User: The target is a protease inhibitor protein from Actinomycetes.

Target sequence: MHTLAKAATSLLTAGSAAVILSAGTAHATLTTPTATTFLGAFHLTRTGFAGDAGATDLACFTVQGGEQAPTVLGAGAVTDPDAACRELAVADGDPALLLVHPAWTTSDLVAPVTVTVSGSWGPADVSWSHTFLNSSQLAKYTGDVFGF

Starting minibinder: MSAKEVLQRVQYLIEYLENNPDSKQIKRFIKFLISFIKSFLDAEEDADPGDDDDTDPDDRAELYDELEDYLEYLEDMLEELEKQ

Folding the sequences together gives this model.
């Protein structure tokens, strides 16, 4: 038990493969086993019609091993952070461009939901707010992004 | 997200951190990681860990210990950077 706790310090050095990328110029980049690339990070809020509210942070990044296509991953207290990050990546990190389910029909119930996004995606600063007619409309446009 | 998945994500993001020590947003990135780990650990204190996690209880305890060690590492790093 105590040895594994001390090994946590060793795990902090397990990212040393990244040092190889930084030190190597030509050939070392061809042998990197896994590469992590950061996409962006957002603070997300949601306030429902009845005043129910939530907030979370979400970070989106990619991981690529070997010659496989990069995988989009998320970190945050969203129910499905990987799906949220894939959906944001499709919109190039611009929440105003989110339309996850274009074929869905939505409820006409008036139960407004207000969401906000603040943070960064790549070099861009992002600040966005929108009030959807109801949670059905929110889900059509934003999919998993505000699923918290 | 299970403790195993959370640890994996922290490890990927720490790998990125260590590969990009000159990032202009390094402090913001570290603060995000600290907040992410704390949020998970706080939620686990209030939750039944068996509901969402098939991980062996001994292995799960080790995962929590590793997350706390990463948290200490990140907090120390942030403190050093803020002295600049």
């Amino acid at each position: 038990m105590h040895t594994l706790a001390k090994a946590a310090t060793s795990l902090l050095t397990a990212g040393s493969a990244a040092v190889i990328l930084s030190a190597g110029t030509a050939h070392a980049t061809l042998t990197t086993p896994t590469a992590t690339t950061f996409l962006g990070a957002f603070h997300l809020t949601r306030t429902g019609f009845a005043g129910d509210a939530g907030a979370t942070d979400l970070a989106c990044f990619t991981v690529q091993g070997g010659e496989q296509a990069p995988t989009v991953l998320g970190a945050g207290a969203v129910t499905d952070p990987d799906a949220a990050c894939r959906e944001l990546a499709v919109a190039d990190g611009d929440p105003a461009l989110l339309l996850v389910h274009p074929a869905w029909t939505t409820s006409d119930l008036v139960a407004p939901v207000t969401v906000t996004v603040s943070g960064s995606w790549g070099p861009a600063d992002v600040s966005w707010s929108h009030t959807f007619l109801n949670s059905s409309q929110l889900a059509k446009y934003t999919g998993d992004v505000f699923g918290f | 997200m299970s403790a195993k998945e959370v640890l994996q994500r922290v490890q990927y993001l720490i790998e990125y951190l260590e590969n990009n020590p000159d990032s202009k947003q390094i402090k913001r990135f570290i603060k995000f990681l600290i907040s992410f780990i704390k949020s998970f650990l706080d939620a686990e204190e209030d939750a039944d860990p068996g509901d969402d996690d098939d991980t062996d209880p001994d292995d799960r305890a080790e995962l929590y210990d590793e997350l706390e060690d990463y948290l200490e590492y990140l907090e120390d790093m942030l403190e050093e950077l803020e002295k600049q």

All structures and binding changes here are computed predictions, not measurements.

The first step is F36D. Binder F36, in helix 2, rests against target A75 and G76. How does predicted binding compare with the starting design?

Reply: It is far worse, and the model finds no reliable placement for the binder. A charged carboxylate is probably a poor replacement for a ring covering these small, nonpolar residues.

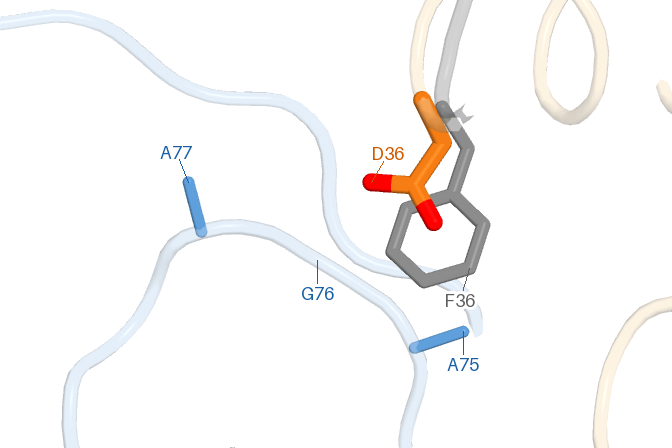
F36D near A75, G76 and A77, with the variant overlaid on the earlier pose, the old side chain gray, the new one orange and target residues blue. Throughout, dashed lines are the polar contacts of just the one model drawn; a bond that most other predictions lack is treated as absent in the text.

User: Is F36A, which removes the same ring from target A75 and G76, predicted to bind more strongly?

Reply: No, it appears to bind far more weakly, again without a dependable pose. Alanine adds no charge, so the starting design seems to need the ring itself.

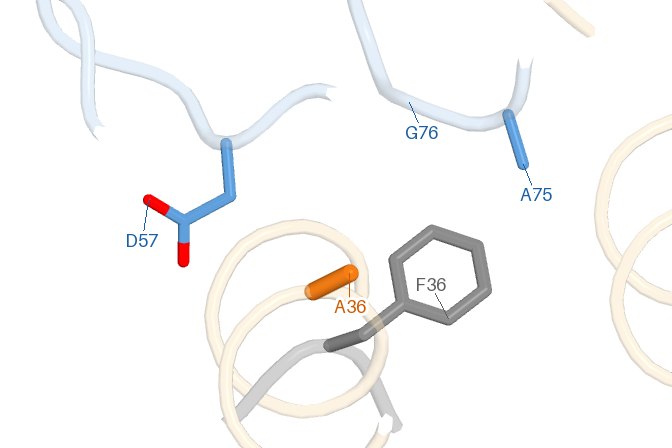
F36A beside target D57, A75 and G76.

User: Binder F32, also in helix 2, touches target D57, L58, A59 and A75. Is F32A predicted to be better, worse or a tie?

Reply: Better, and it becomes the current lead. A32 keeps target D57, L58 and A59 but leaves A75. The binder shifts, its Q25 hydrogen-bonding to target S120 and its R28 reaching A41, while its M1 and Y12 lose contacts. A small side chain may let the helix settle against this strand.

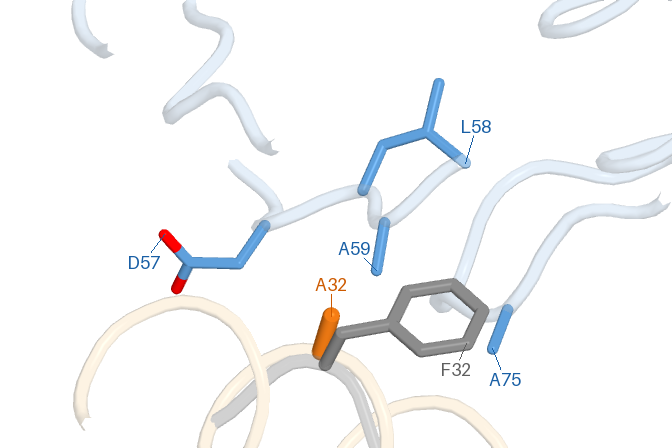
F32A near target D57, L58, A59 and A75, with the old binder overlaid on the new pose.

User: Binder L13, in helix 1, lies against target F61. How does L13Q compare with the current lead?

Reply: It is predicted to bind far worse. Q13 still meets F61, but the pose moves and binder S35 loses target G76. A polar amide likely suits that aromatic surface much less than leucine does.

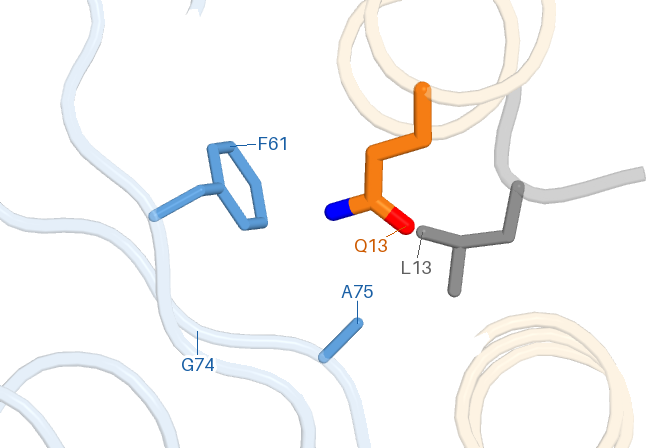
L13Q with target F61, G74 and A75.

User: Binder Q25, in a loop, touches target F38 and S120 and hydrogen-bonds to the latter. Is Q25D predicted to bind more strongly?

Reply: Yes, it appears to, and it is carried forward. D25 hydrogen-bonds to S120, now including its backbone. Binder K24 gains target S120 and binder R28 gains G119, though R28 loses its salt bridge to target D57. A short hydrogen-bond acceptor seems to fit this target loop well.

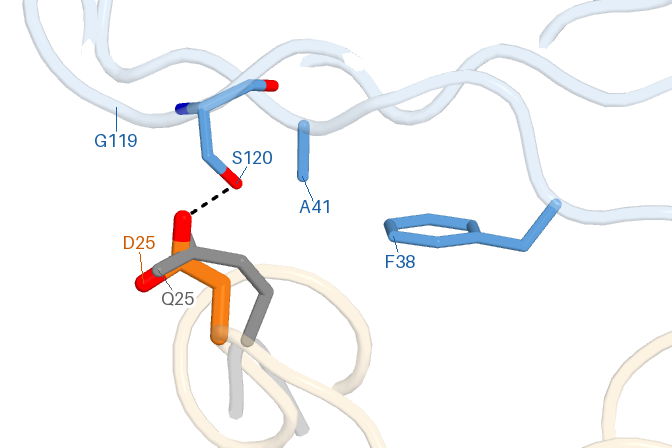
Q25D among target F38, A41, G119 and S120.

User: In this lead, binder F36 still covers target A75 and G76. What is the prediction for F36D now: better, worse or tie?

Reply: Worse, by a wide margin. This time D36 stays against both residues, while binder R28 loses target H43. Keeping contact is evidently not enough, perhaps because the carboxylate sheds water without gaining a partner.

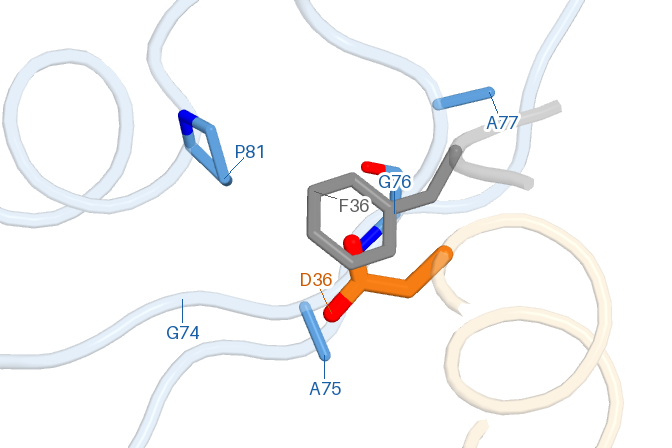
F36D near target A75, G76 and P81.

User: Binder F29, in helix 2, contacts target F38 and A59. Following F29I, how does the binder compare?

Reply: It is predicted to bind better, making F32A+Q25D+F29I the current lead. I29 keeps only F38, and the pose shifts. Binder L13 gains target L73, Y16 gains target F61, and K24 hydrogen-bonds to target S120, though it loses a salt bridge to D125. The smaller hydrophobe may give helix 1 room to fit better.

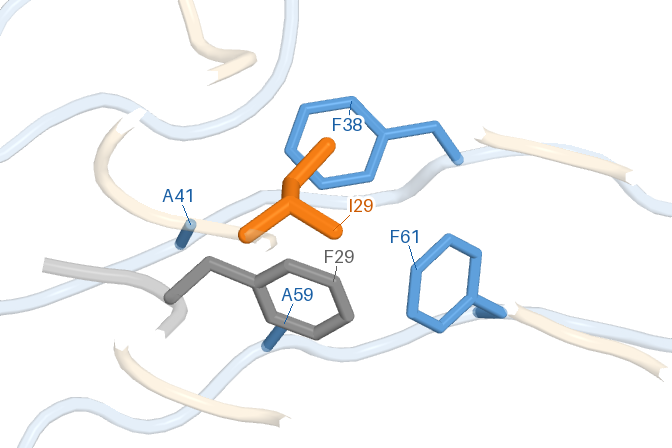
F29I with target F38, A59 and F61.

User: Binder S35, in helix 2, sits against target G76 and A77. Is S35A predicted to bind more strongly?

Reply: No, it appears comparable, so the lead stands. A35 touches the same residues, suggesting that the hydroxyl adds little.

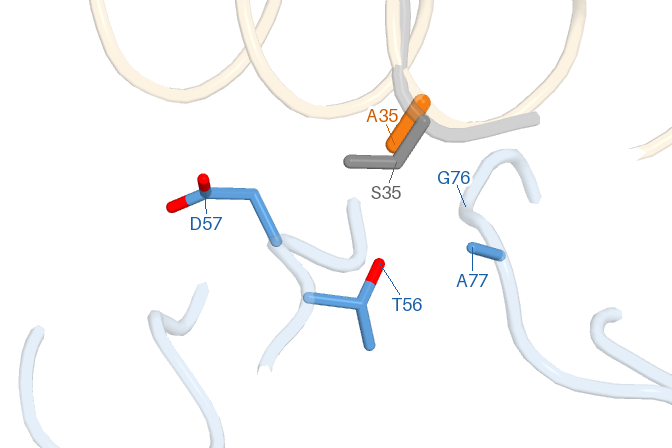
S35A beside target G76 and A77.

User: Binder D69, in helix 3, has no lasting target contact. How would you tag D69V?

Reply: A predicted tie. V69 makes no lasting contact either. Binder Y16 loses target F38 and R28 loses target D57, without apparent cost.

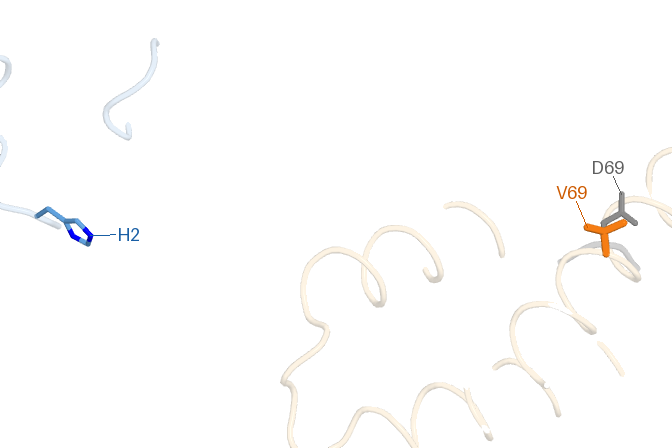
D69V with target H2.

User: Binder F36 now touches target P81 as well as A75 and G76. How does F36A compare in this lead?

Reply: It is predicted to bind comparably, and F36 stays. A36 keeps A75 and G76 as the binder shifts. Binder M1 picks up target P81, and R9 and Y12 reach target F61, although R9 loses its hydrogen bond to target G74. The substitution that was so costly at the start is now tolerated, possibly because the improved interface depends less on one ring.

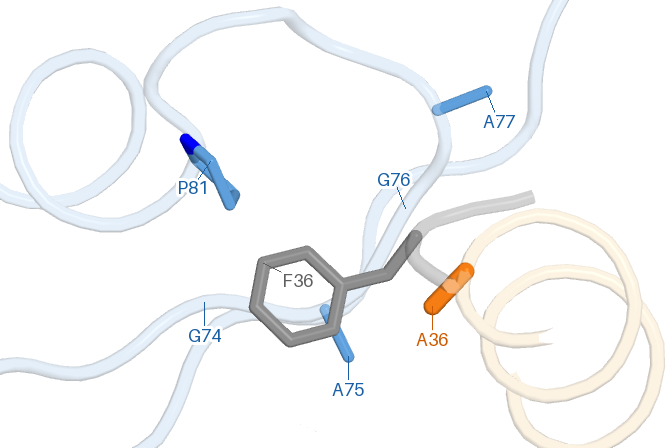
F36A near target A75, G76 and P81.

User: Binder R9, in helix 1, touches target L73, hydrogen-bonds to the G74 backbone and forms a salt bridge with D82. Is R9T predicted to bind more strongly?

Reply: No, it appears comparable and is not kept. T9 gives up all of those and meets target F61 in a shifted pose, as does binder Y12. The new packing may offset the loss, or these polar bonds may contribute less than they seem to.

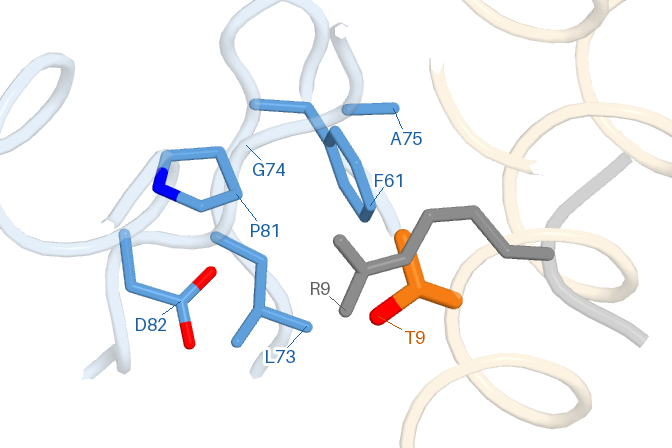
R9T with target F61, L73, G74 and D82.

User: Binder Y73, in helix 3, makes no persistent target contact. Better, worse or tie for Y73M?

Reply: A tie in the model, so the lead is unchanged. M73 also stays off the interface. Binder R28 regains its salt bridge to target D57, with no evident benefit.

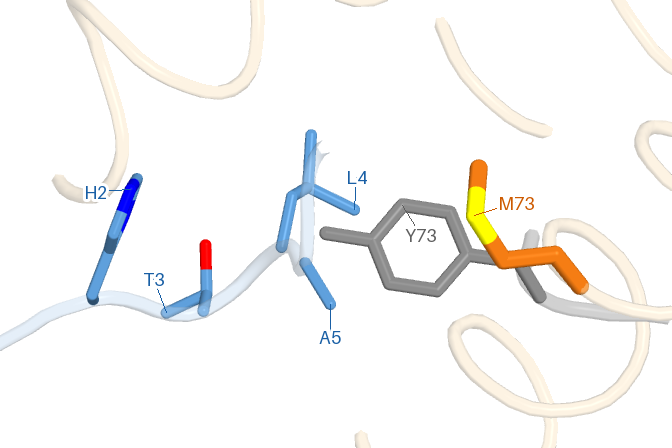
Y73M with target H2, T3, L4 and A5.

User: Binder E66 is another helix 3 residue without a stable target contact. How does E66K compare?

Reply: Predicted binding is comparable, and E66 stays. K66 finds no partner on the target, which probably explains why reversing the charge matters so little.

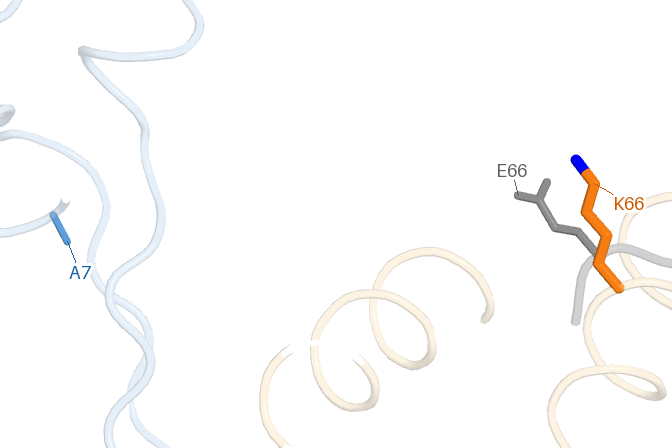
E66K with target A7.

User: Back at binder R9, which engages target L73, G74 and D82, is R9K predicted to bind more strongly?

Reply: No, it appears comparable and is not adopted. K9 reproduces the packing, backbone hydrogen bond and salt bridge, though the pose shifts. With threonine also tying, this position seems permissive.

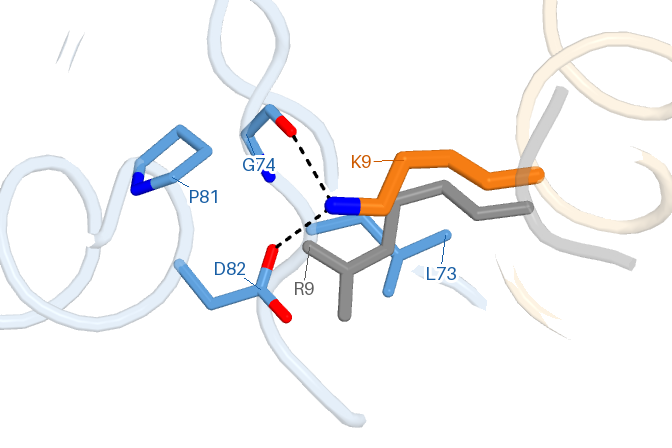
R9K near target L73, G74 and D82.

User: Binder Y12, in helix 1, contacts target L30, T34, T36 and V63, and hydrogen-bonds to T36. How would you tag Y12F?

Reply: A predicted tie, leaving Y12 in place. F12 loses the hydrogen bond and L30, keeps the rest and adds target L73. The ring probably matters more than its hydroxyl.

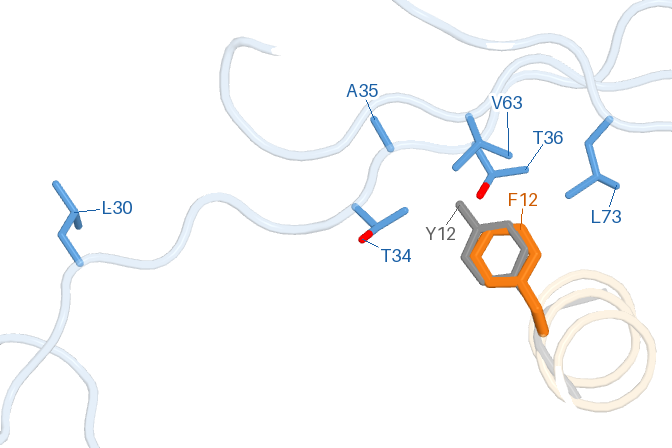
Y12F among target L30, T34, T36, V63 and L73.

User: Binder I29 leans on target F38. Following I29S, how does the binder compare with the current lead?

Reply: It is predicted to bind worse, so I29 stays. S29 still touches F38, but the pose moves, with binder L13 losing target L73 and D25 losing target F38. Since isoleucine beats both phenylalanine and serine, the site seems to prefer a medium-sized hydrophobe.

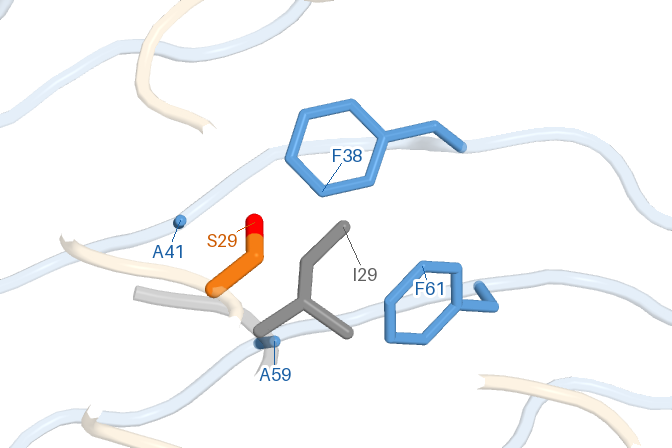
I29S with target F38, A59 and F61.

User: Is D69Y, at the helix 3 position with no lasting target contact, predicted to bind more strongly?

Reply: No, it appears comparable and is set aside. Like valine, tyrosine gains no steady hold on the target from here.

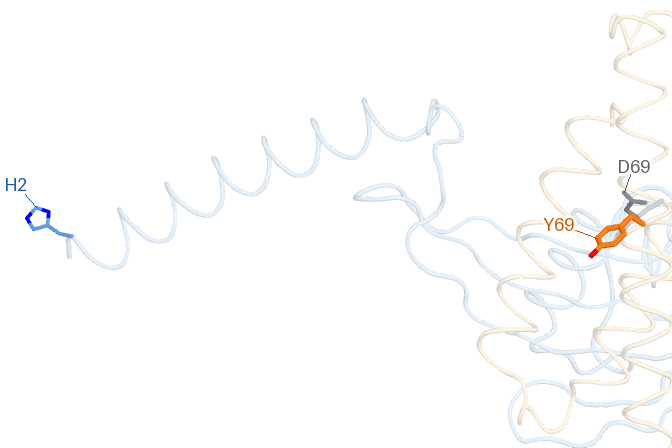
D69Y with target H2.

User: Binder D25 touches target F38 and hydrogen-bonds to S120. Better, worse or tie for D25Y?

Reply: Worse in the model, so D25 stays. Y25 touches both residues but hydrogen-bonds to the target G122 backbone instead. The binder shifts, its L13 losing target L73 and its Y16 losing T36 and F61. The bulky ring may pull helix 1 out of its favored fit.

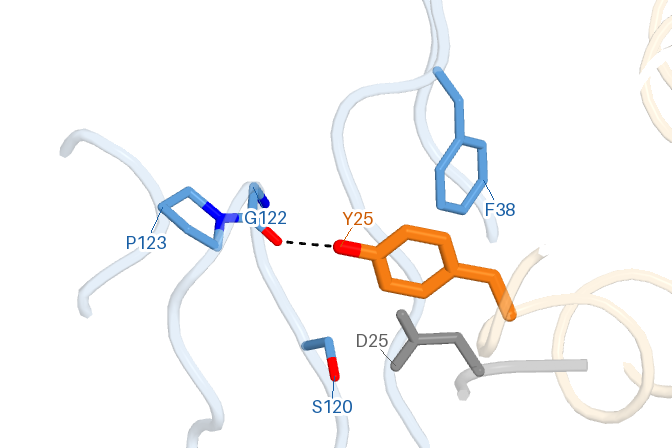
D25Y near target F38, S120 and G122.

User: Binder Q8, in helix 1, only grazes target L30. How does Q8Y compare?

Reply: It is predicted to bind comparably and is not kept. Y8 forms no lasting contact, so its larger surface apparently goes unused.

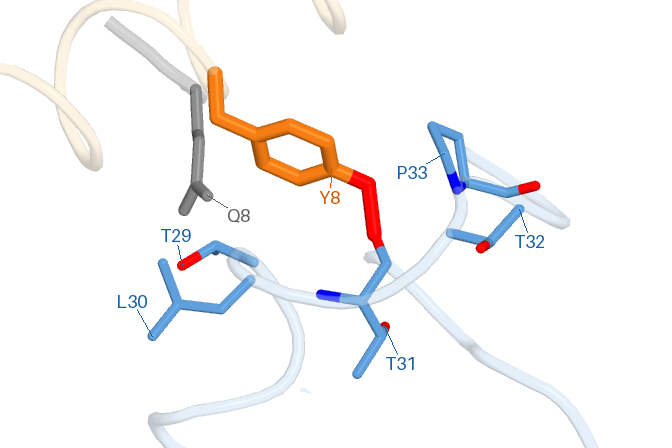
Q8Y beside target T29, L30 and T31.

User: Which design is best overall?

Reply: F32A+Q25D+F29I, which is predicted to bind far better than the starting design, with a confidently modelled interface.

Final sequence: MSAKEVLQRVQYLIEYLENNPDSKDIKRIIKALISFIKSFLDAEEDADPGDDDDTDPDDRAELYDELEDYLEYLEDMLEELEKQ

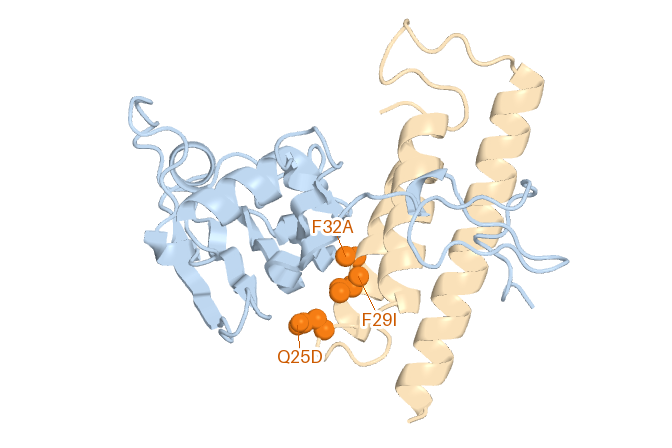
The final complex, with the target pale blue, the binder pale orange and side chains that differ from the start as orange spheres.

User: What does this target want from a binder?

Reply: The predictions favor nonpolar side chains of the right size along its strands. That means leucine at binder position 13 against target F61 and L73, a medium hydrophobe at 29 against F38, and a small residue at 32 against D57 through A59. Binder rings at 12 and 16 cover target T36 and its neighbors, though Y16 is untested. At binder 25, the short aspartate that hydrogen-bonds to target S120 is preferred over glutamine or tyrosine.

Phenylalanine at binder 36 is the safer choice over target A75 and G76, since alanine is tolerated only in the improved design. Binder positions 8, 9 and 35 and the tested helix 3 sites accept the substitutions tried without predicted gain. The predictions argue against aspartate at binder 36, polar residues at 13 or 29, and bulky rings at 25, 29 or 32.